Biochemist: The target is a Vibrio protein annotated as containing an antitoxin Xre/MbcA/ParS-like toxin-binding domain, and the binder is a nanobody.

Target sequence: MRAEKNQLVQTLKSWGATQAQIDAILPNRGNACDKRPDHLKQRQHIIESIDECLQLLFPDERKRQYFMSHPSRTVFFTQRKPLDVLASGSISDLEQSYHSIRSMLCI

Starting nanobody: EVKLVESGGGLVQPGGSLRLSCAASGSSFSFSLMGWYRQTPGKQRDLVADIALFGMTFYGDSVKGRFTISRDNTKNTVYLQMNSLKPEDTAVYYCYGELSPNDYYWGQGTQVTVSS

A model of the two together, with the target as the first chain:
């Protein structure tokens, strides 16, 4: 596992993510026949951007974990747990989660 | 059938500029991720830049500050504005598009040559 991936795993754990959620958010490429590019750097950028917003919104780590692990009333999350939305594994869900969380800084 | 068609490559002097375009056809869905990779002979394709559906961008270290990626979702088209070109930027540039993790596409490539 690359050093960048190890750091991302620690970030997700700091949000309260389970191992199953981490595996879904940071999928391995699997076999050598998969010609899809490694999106780890794009996922890293989005996850780091979310973490920056969370640290500004919730300086207390326990409040960050609570927010990410409990149903959220924001429009995009629609009473879903943010970590469950991220665990879809799609880049668009990561991106929209970032925009939703970032918008909370404008209130 | 989904196809990605690159255009805009060519020969340019160092310090010059080029703008690459990649238009997707055959899909009524927007791509969750579009981007550009480049390859020199004997090497793997390297990420140049990509852009997600709602505008988040990522750039390779060697092109930051010189290249700008953008997309027009109404045209299913991604663009790469390449400024301050260097001989090291010489490569075949490939468009990449992903509808979902298991539904991805490569273009045929367009040559960019930066030479005096």
């Amino acid at each position: 596992m690359r050093a960048e991936k190890n750091q991302l795993v620690q970030t997700l754990k700091s949000w309260g993510a389970t191992q199953a959620q981490i595996d879904a958010i940071l999928p391995n490429r699997g076999n050598a026949c998969d010609k899809r590019p490694d999106h780890l750097k794009q996922r890293q950028h989005i996850i780091e951007s979310i973490d920056e917003c969370l640290q500004l919104l919730f300086p207390d780590e326990r409040k960050r974990q609570y927010f990410m692990s409990h149903p959220s009333r924001t429009v995009f999350f629609t009473q879903r747990k943010p970590l469950d939305v991220l665990a879809s594994g799609s880049i668009s869900d990561l991106e929209q989660s970032y925009h939703s969380i970032r918008s909370m800084l404008c209130i | 059938e989904v196809k990605l068609v690159e255009s805009g490559g060519g020969l340019v002097q160092p310090g010059g500029s080029l703008r690459l375009s990649c238009a997707a056809s055959g899909s009524s869905f927007s791509f969750s991720l579009m981007g550009w990779y480049r390859q020199t002979p004997g090497k793997q394709r390297d990420l140049v830049a990509d852009i997600a559906l709602f505008g988040m961008t990522f750039y390779g270290d060697s092109v930051k500050g010189r290249f700008t990626i953008s997309r027009d979702n109404t045209k299913n088209t991604v663009y790469l504005q390449m400024n301050s070109l260097k001989p090291e930027d010489t490569a075949v540039y490939y468009c990449y598009g992903e509808l979902s993790p298991n539904d991805y596409y490569w273009g045929q490539g367009t040559q960019v040559t930066v030479s005096s």

With both chains numbered sequentially, without antibody numbering, where is the site?

Structural biologist: It spans the target's helical stretches around Gln42 and Glu95 and nearby loops, including Arg36, Pro37 and His39. The nanobody's CDR2 meets the helices, while CDR3 and some framework meet the loop around Pro37. All structures and outcomes here are computed, not measured.

Biochemist: What does S32D+F54I+Y96W+Y104T do?

Structural biologist: It is predicted to be harmful. The variant cannot be placed reliably, so no single change can be blamed. It replaces CDR2's Phe54, which lay against the target's Glu95 and Gln96, and two CDR3 tyrosines that hydrogen-bonded to the target's His39 and Lys35 backbone.

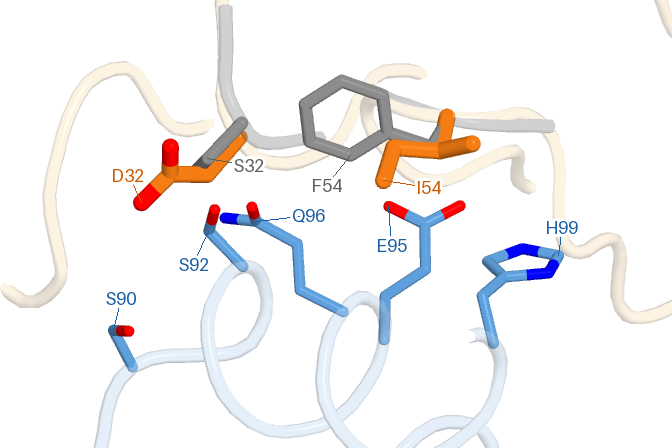
F54I and S32D near the target's Ser92, Glu95 and Gln96, with old side chains gray, new ones orange and target residues blue. Only one of the repeated predictions is pictured each time, with dashes for its possible hydrogen bonds; a bond that most other predictions lack is treated as absent in the text.

Biochemist: And S32D+F54L+N102D+Y104G?

Structural biologist: The calculation favors it, making it the current lead. In CDR1, Asp32 hydrogen-bonds to the target's Ser92, which Ser32 only grazed. Leu54 keeps the backbone hydrogen bond to Glu95 and also reaches His99. Asp102 brushes the target's Arg29, while Gly104 gives up the tyrosine's contacts and Tyr96 loses its bond to His39. The credit cannot be divided.

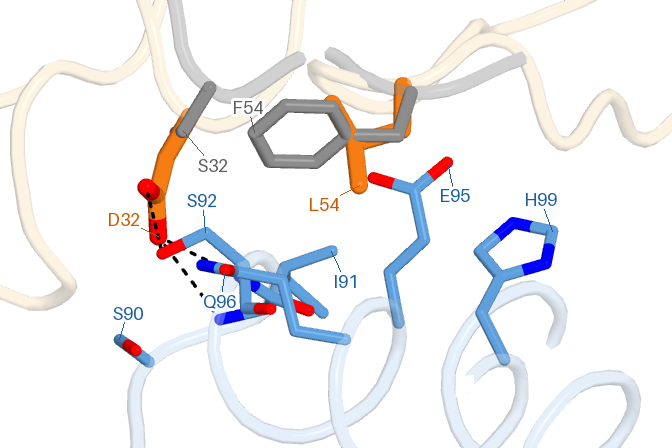
F54L and S32D beside the target's Ser92, Glu95, Gln96 and His99.

Biochemist: How does F29S+D32S+L53I+L54F fare?

Structural biologist: It is predicted to be deleterious, and its placement is uncertain. Undoing the changes at 32 and 54 may matter, but it also replaces the nanobody's Leu53, which rested on the target's Ser92, and Phe29, which had no lasting contact.

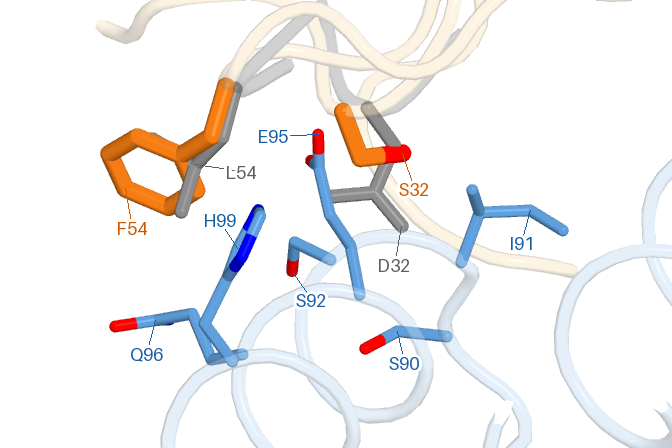
L54F and D32S near the target's Ser92, Glu95 and His99.

Biochemist: What about A52L?

Structural biologist: That is predicted to be beneficial and joins the current lead. In CDR2, alanine touched only the target's Glu95, whereas leucine also reaches Ile91, probably burying more hydrophobic surface. Asp32 gains a hydrogen bond to the target's Ser90, although the nanobody's Met56 and Phe58 lose contacts with Gln42 and Lys41, respectively.

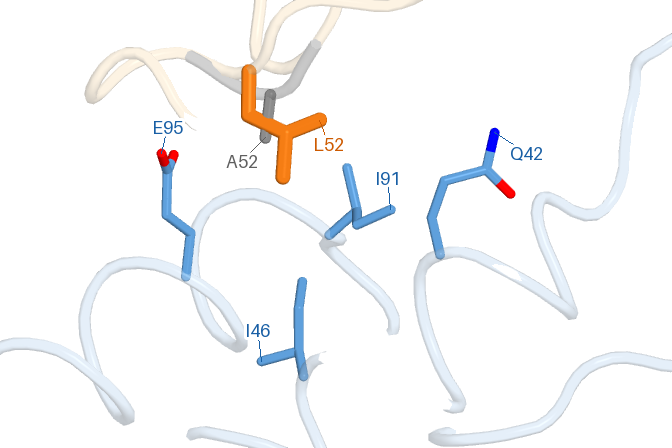
A52L among the target's Gln42, Ile46, Ile91 and Glu95.

Biochemist: What happens with D32Y+L54Y?

Structural biologist: The calculation strongly disfavors it and finds no dependable arrangement. Bulky rings may fit poorly where Asp32 bonded to the target's serines and Leu54 lay against its helix, though either change could be responsible.

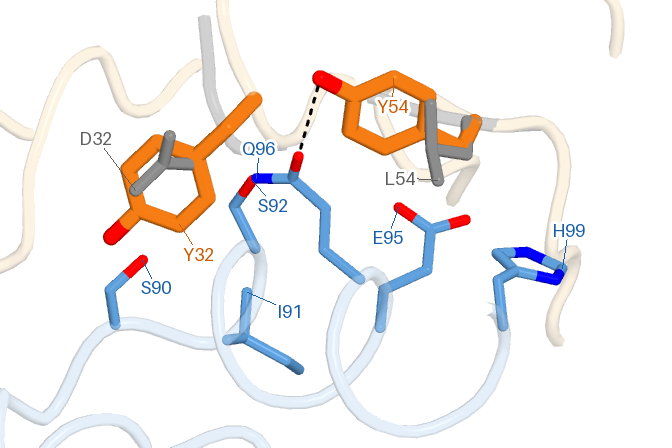
L54Y and D32Y near the target's Ser90, Ser92, Glu95 and His99.

Biochemist: And F31Y+S100G?

Structural biologist: This pair is predicted to be helpful and is carried forward. Neither position, in CDR1 and CDR3 respectively, holds a persistent target contact before or after, so contacts do not explain the gain.

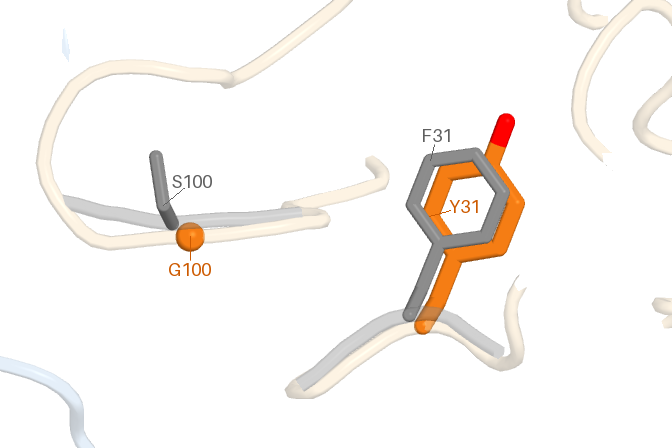
F31Y and S100G, with no target residue close enough to draw.

Biochemist: How about L52N+D102N?

Structural biologist: It is predicted to be very harmful, leaving no trustworthy binding position. A polar amide replaces the leucine against the target's Ile91, and position 102 loses the charge behind what is now a salt bridge to Arg36. This variant alone cannot separate the two.

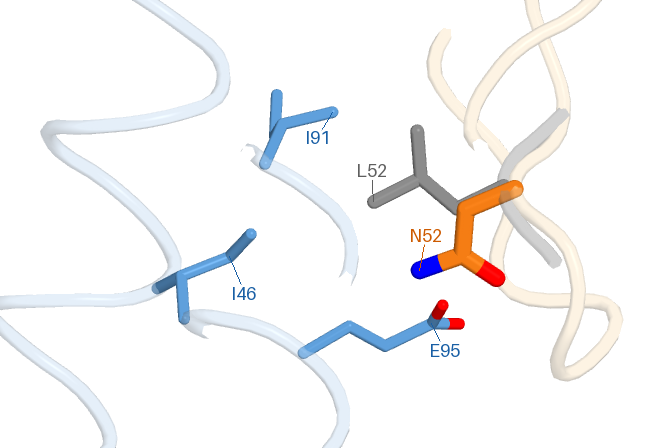
L52N near the target's Ile46, Ile91 and Glu95, with the variant overlaid on the earlier design's pose.

Biochemist: What does L54T do?

Structural biologist: It is strongly disfavored by the calculation. Threonine still hydrogen-bonds to the target's Glu95 but loses leucine's contacts with Gln96 and His99. The nanobody's Leu53 also lets go of Ser92 and Glu95, and Asp32 loses its bond to Ser92. A shorter, more polar side chain seems to loosen the whole patch.

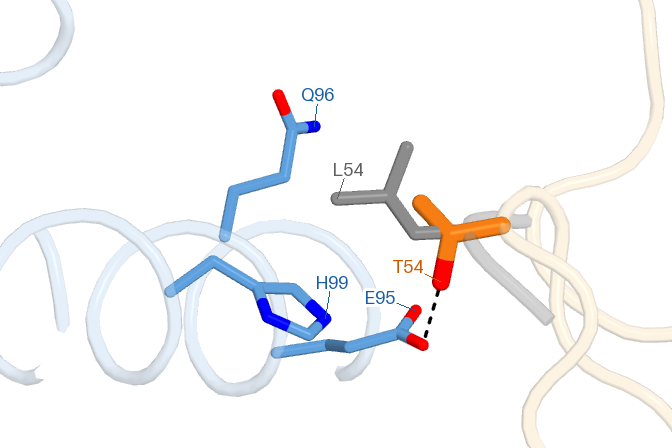
L54T beside the target's Glu95, Gln96 and His99.

Biochemist: And D32V+D50T+M56Q+D103W?

Structural biologist: The combination is predicted to be highly deleterious. Val32 cannot hydrogen-bond to the target's serines. In CDR2, Met56 nestled against the target's Ile46, Glu95 and Tyr98, whereas polar Gln56 only skims the surface. Thr50 preserves a hydrogen bond to Gln42, and Trp103 stays marginal, so 32 and 56 are the likelier causes.

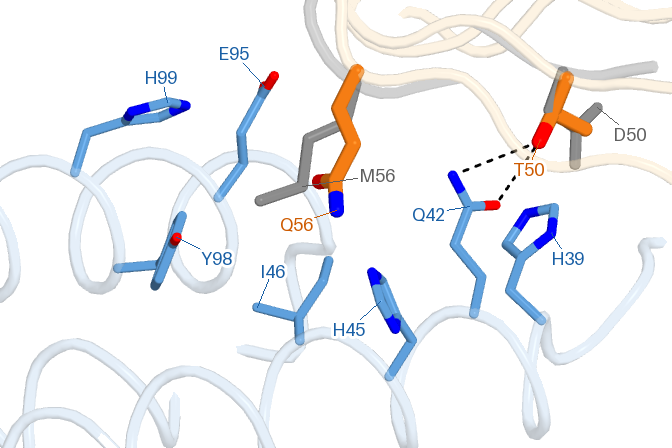
M56Q and D50T near the target's Gln42, Ile46, Glu95 and Tyr98.

Biochemist: How does Y96S+G104I compare?

Structural biologist: It is predicted to be harmful. In CDR3, Ser96 loses the tyrosine ring's contacts with the target's Pro37 and His39, and framework Trp106 also leaves Pro37. Ile104 now leans on the target's Arg36, apparently without compensating.

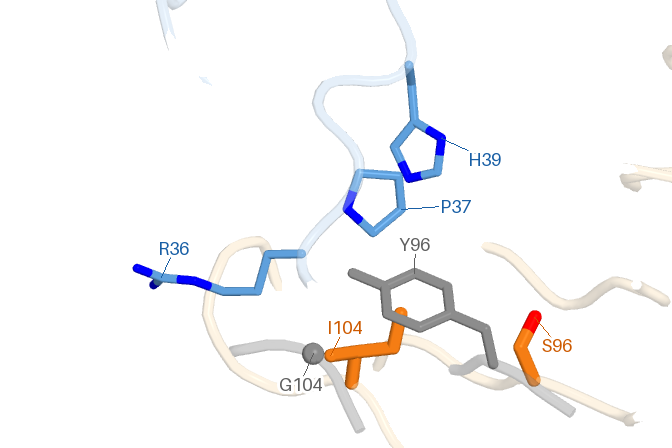
Y96S and G104I by the target's Arg36, Pro37 and His39.

Biochemist: What about D102N alone?

Structural biologist: It is predicted to be neutral, and the current lead keeps Asp102. The salt bridge gives way to glancing contacts with the target's Arg29 and Arg36, so it seems dispensable. That points to L52N as the main problem in the earlier pair.

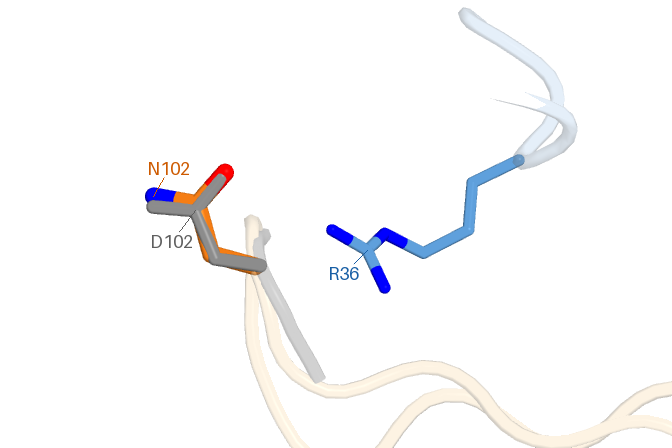
D102N beside the target's Arg36.

Biochemist: And D103Y?

Structural biologist: The calculation favors it, so it enters the current lead. Both side chains merely brush the target's Arg36, suggesting an indirect effect. The nanobody's Glu98 gains a salt bridge to Arg29 and framework Tyr37 a hydrogen bond to His39, while Asp102 loses its bridge to Arg36.

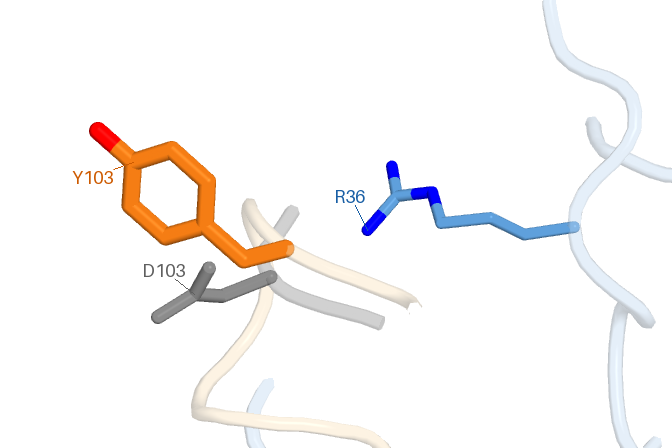
D103Y near the target's Arg36.

Biochemist: What does L52A do?

Structural biologist: It is predicted to be very harmful. Alanine loses the target's Ile91, Asp32 loses its bond to Ser90, and the nanobody's Phe58 shifts from His45 to Lys41. Met56 regains a backbone bond to Gln42, but that seems a poor substitute for leucine's hydrophobic contact.

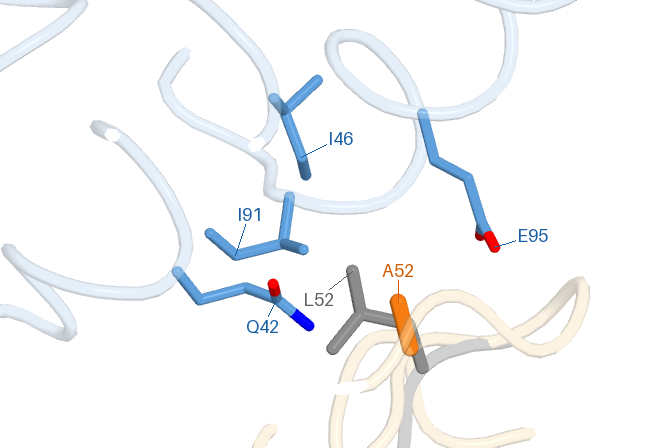
L52A among the target's Gln42, Ile46, Ile91 and Glu95.

Biochemist: How about L54N?

Structural biologist: It is strongly disfavored, and the calculation cannot settle on a placement. Asparagine is close to leucine in size, so together with threonine it suggests that this stretch of the target's helix prefers a nonpolar partner.

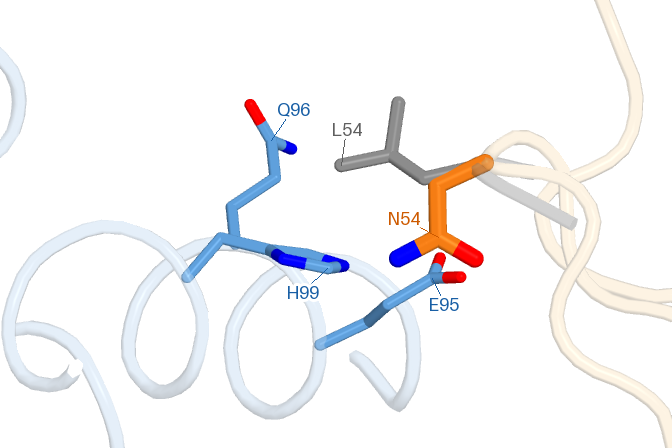
L54N near the target's Glu95, Gln96 and His99, with the variant overlaid on the earlier design's pose.

Biochemist: And Y31F?

Structural biologist: It is predicted to be harmless but no improvement, so Tyr31 stays. Neither ring engages the target consistently. This hints that S100G supplied the earlier gain, perhaps through loop flexibility, although it never appears alone.

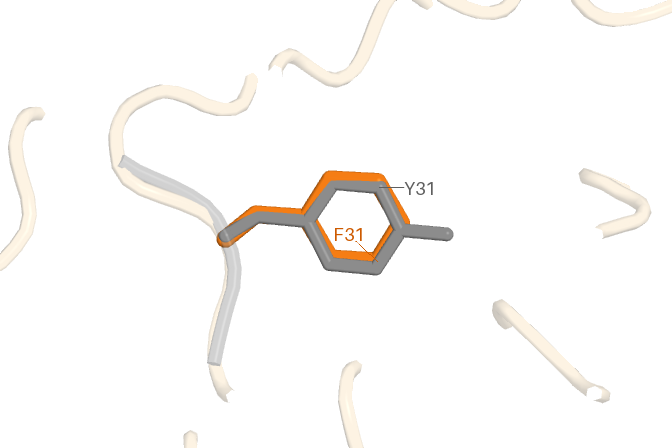
Y31F, with no target residue near enough to show.

Biochemist: What of L52A+L53I+Y103D+G104Y?

Structural biologist: That is predicted to be severely deleterious. Ala52 again loses the target's Ile91, Ile53 loses Ser92, and the Tyr37 and Glu98 interactions that came with Tyr103 vanish. Tyr104 hydrogen-bonds to the target's Asp34 and rests on Arg36 without rescuing the variant. L52A by itself could account for much of the drop.

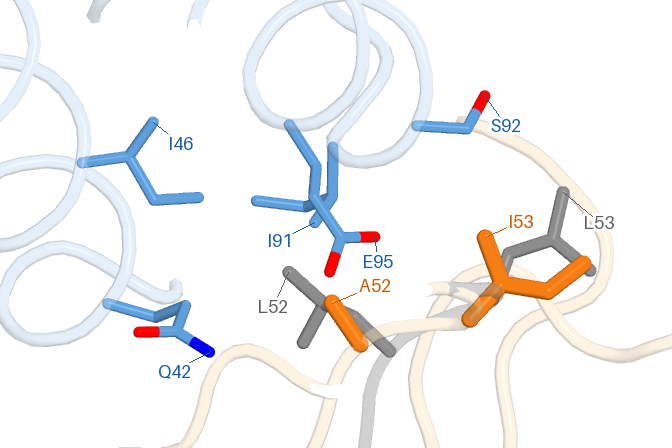
L52A and L53I near the target's Ile91, Ser92 and Glu95.

Biochemist: Which design is best overall?

Structural biologist: The one carrying F31Y+S32D+A52L+F54L+S100G+N102D+D103Y+Y104G. It is predicted to bind far better than the start, with a confidently modelled interface.

Final nanobody: EVKLVESGGGLVQPGGSLRLSCAASGSSFSYDLMGWYRQTPGKQRDLVADILLLGMTFYGDSVKGRFTISRDNTKNTVYLQMNSLKPEDTAVYYCYGELGPDYGYWGQGTQVTVSS

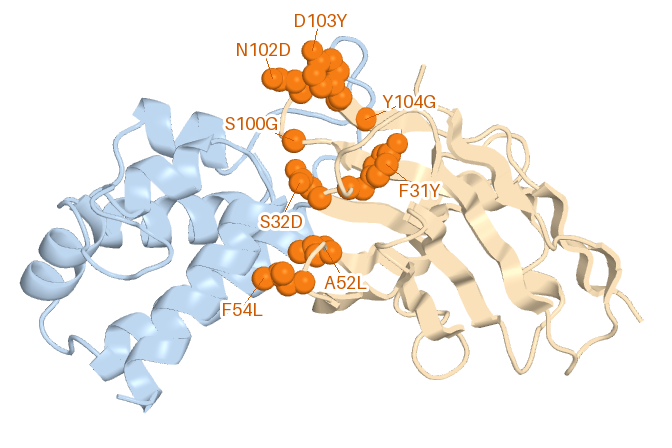
The final complex, with the target pale blue, the nanobody pale orange and side chains that differ from the start as orange spheres.

Biochemist: So what does this target want from a binder?

Structural biologist: The predictions favor a hydrophobic CDR2 whose backbone, from 53 to 56, hydrogen-bonds to the target's Glu95. The clearest preferences are Leu52 against the target's Ile91 and Leu54 along Glu95, Gln96 and His99. They also favor Tyr103, apparently indirectly.

With support only from combined changes, they favor Asp32 bonding to the target's Ser90 and Ser92, Met56 against Ile46 and Tyr98, Tyr96 over Pro37 and His39, and perhaps Gly100. The nanobody's hydroxyl at 31 and charge at 102 appear optional.

The predictions argue against shrinking position 52 or placing small polar side chains at 52 or 54 and, more tentatively, against a polar residue at 56, losing the ring at 96, or pairing tyrosines at 32 and 54.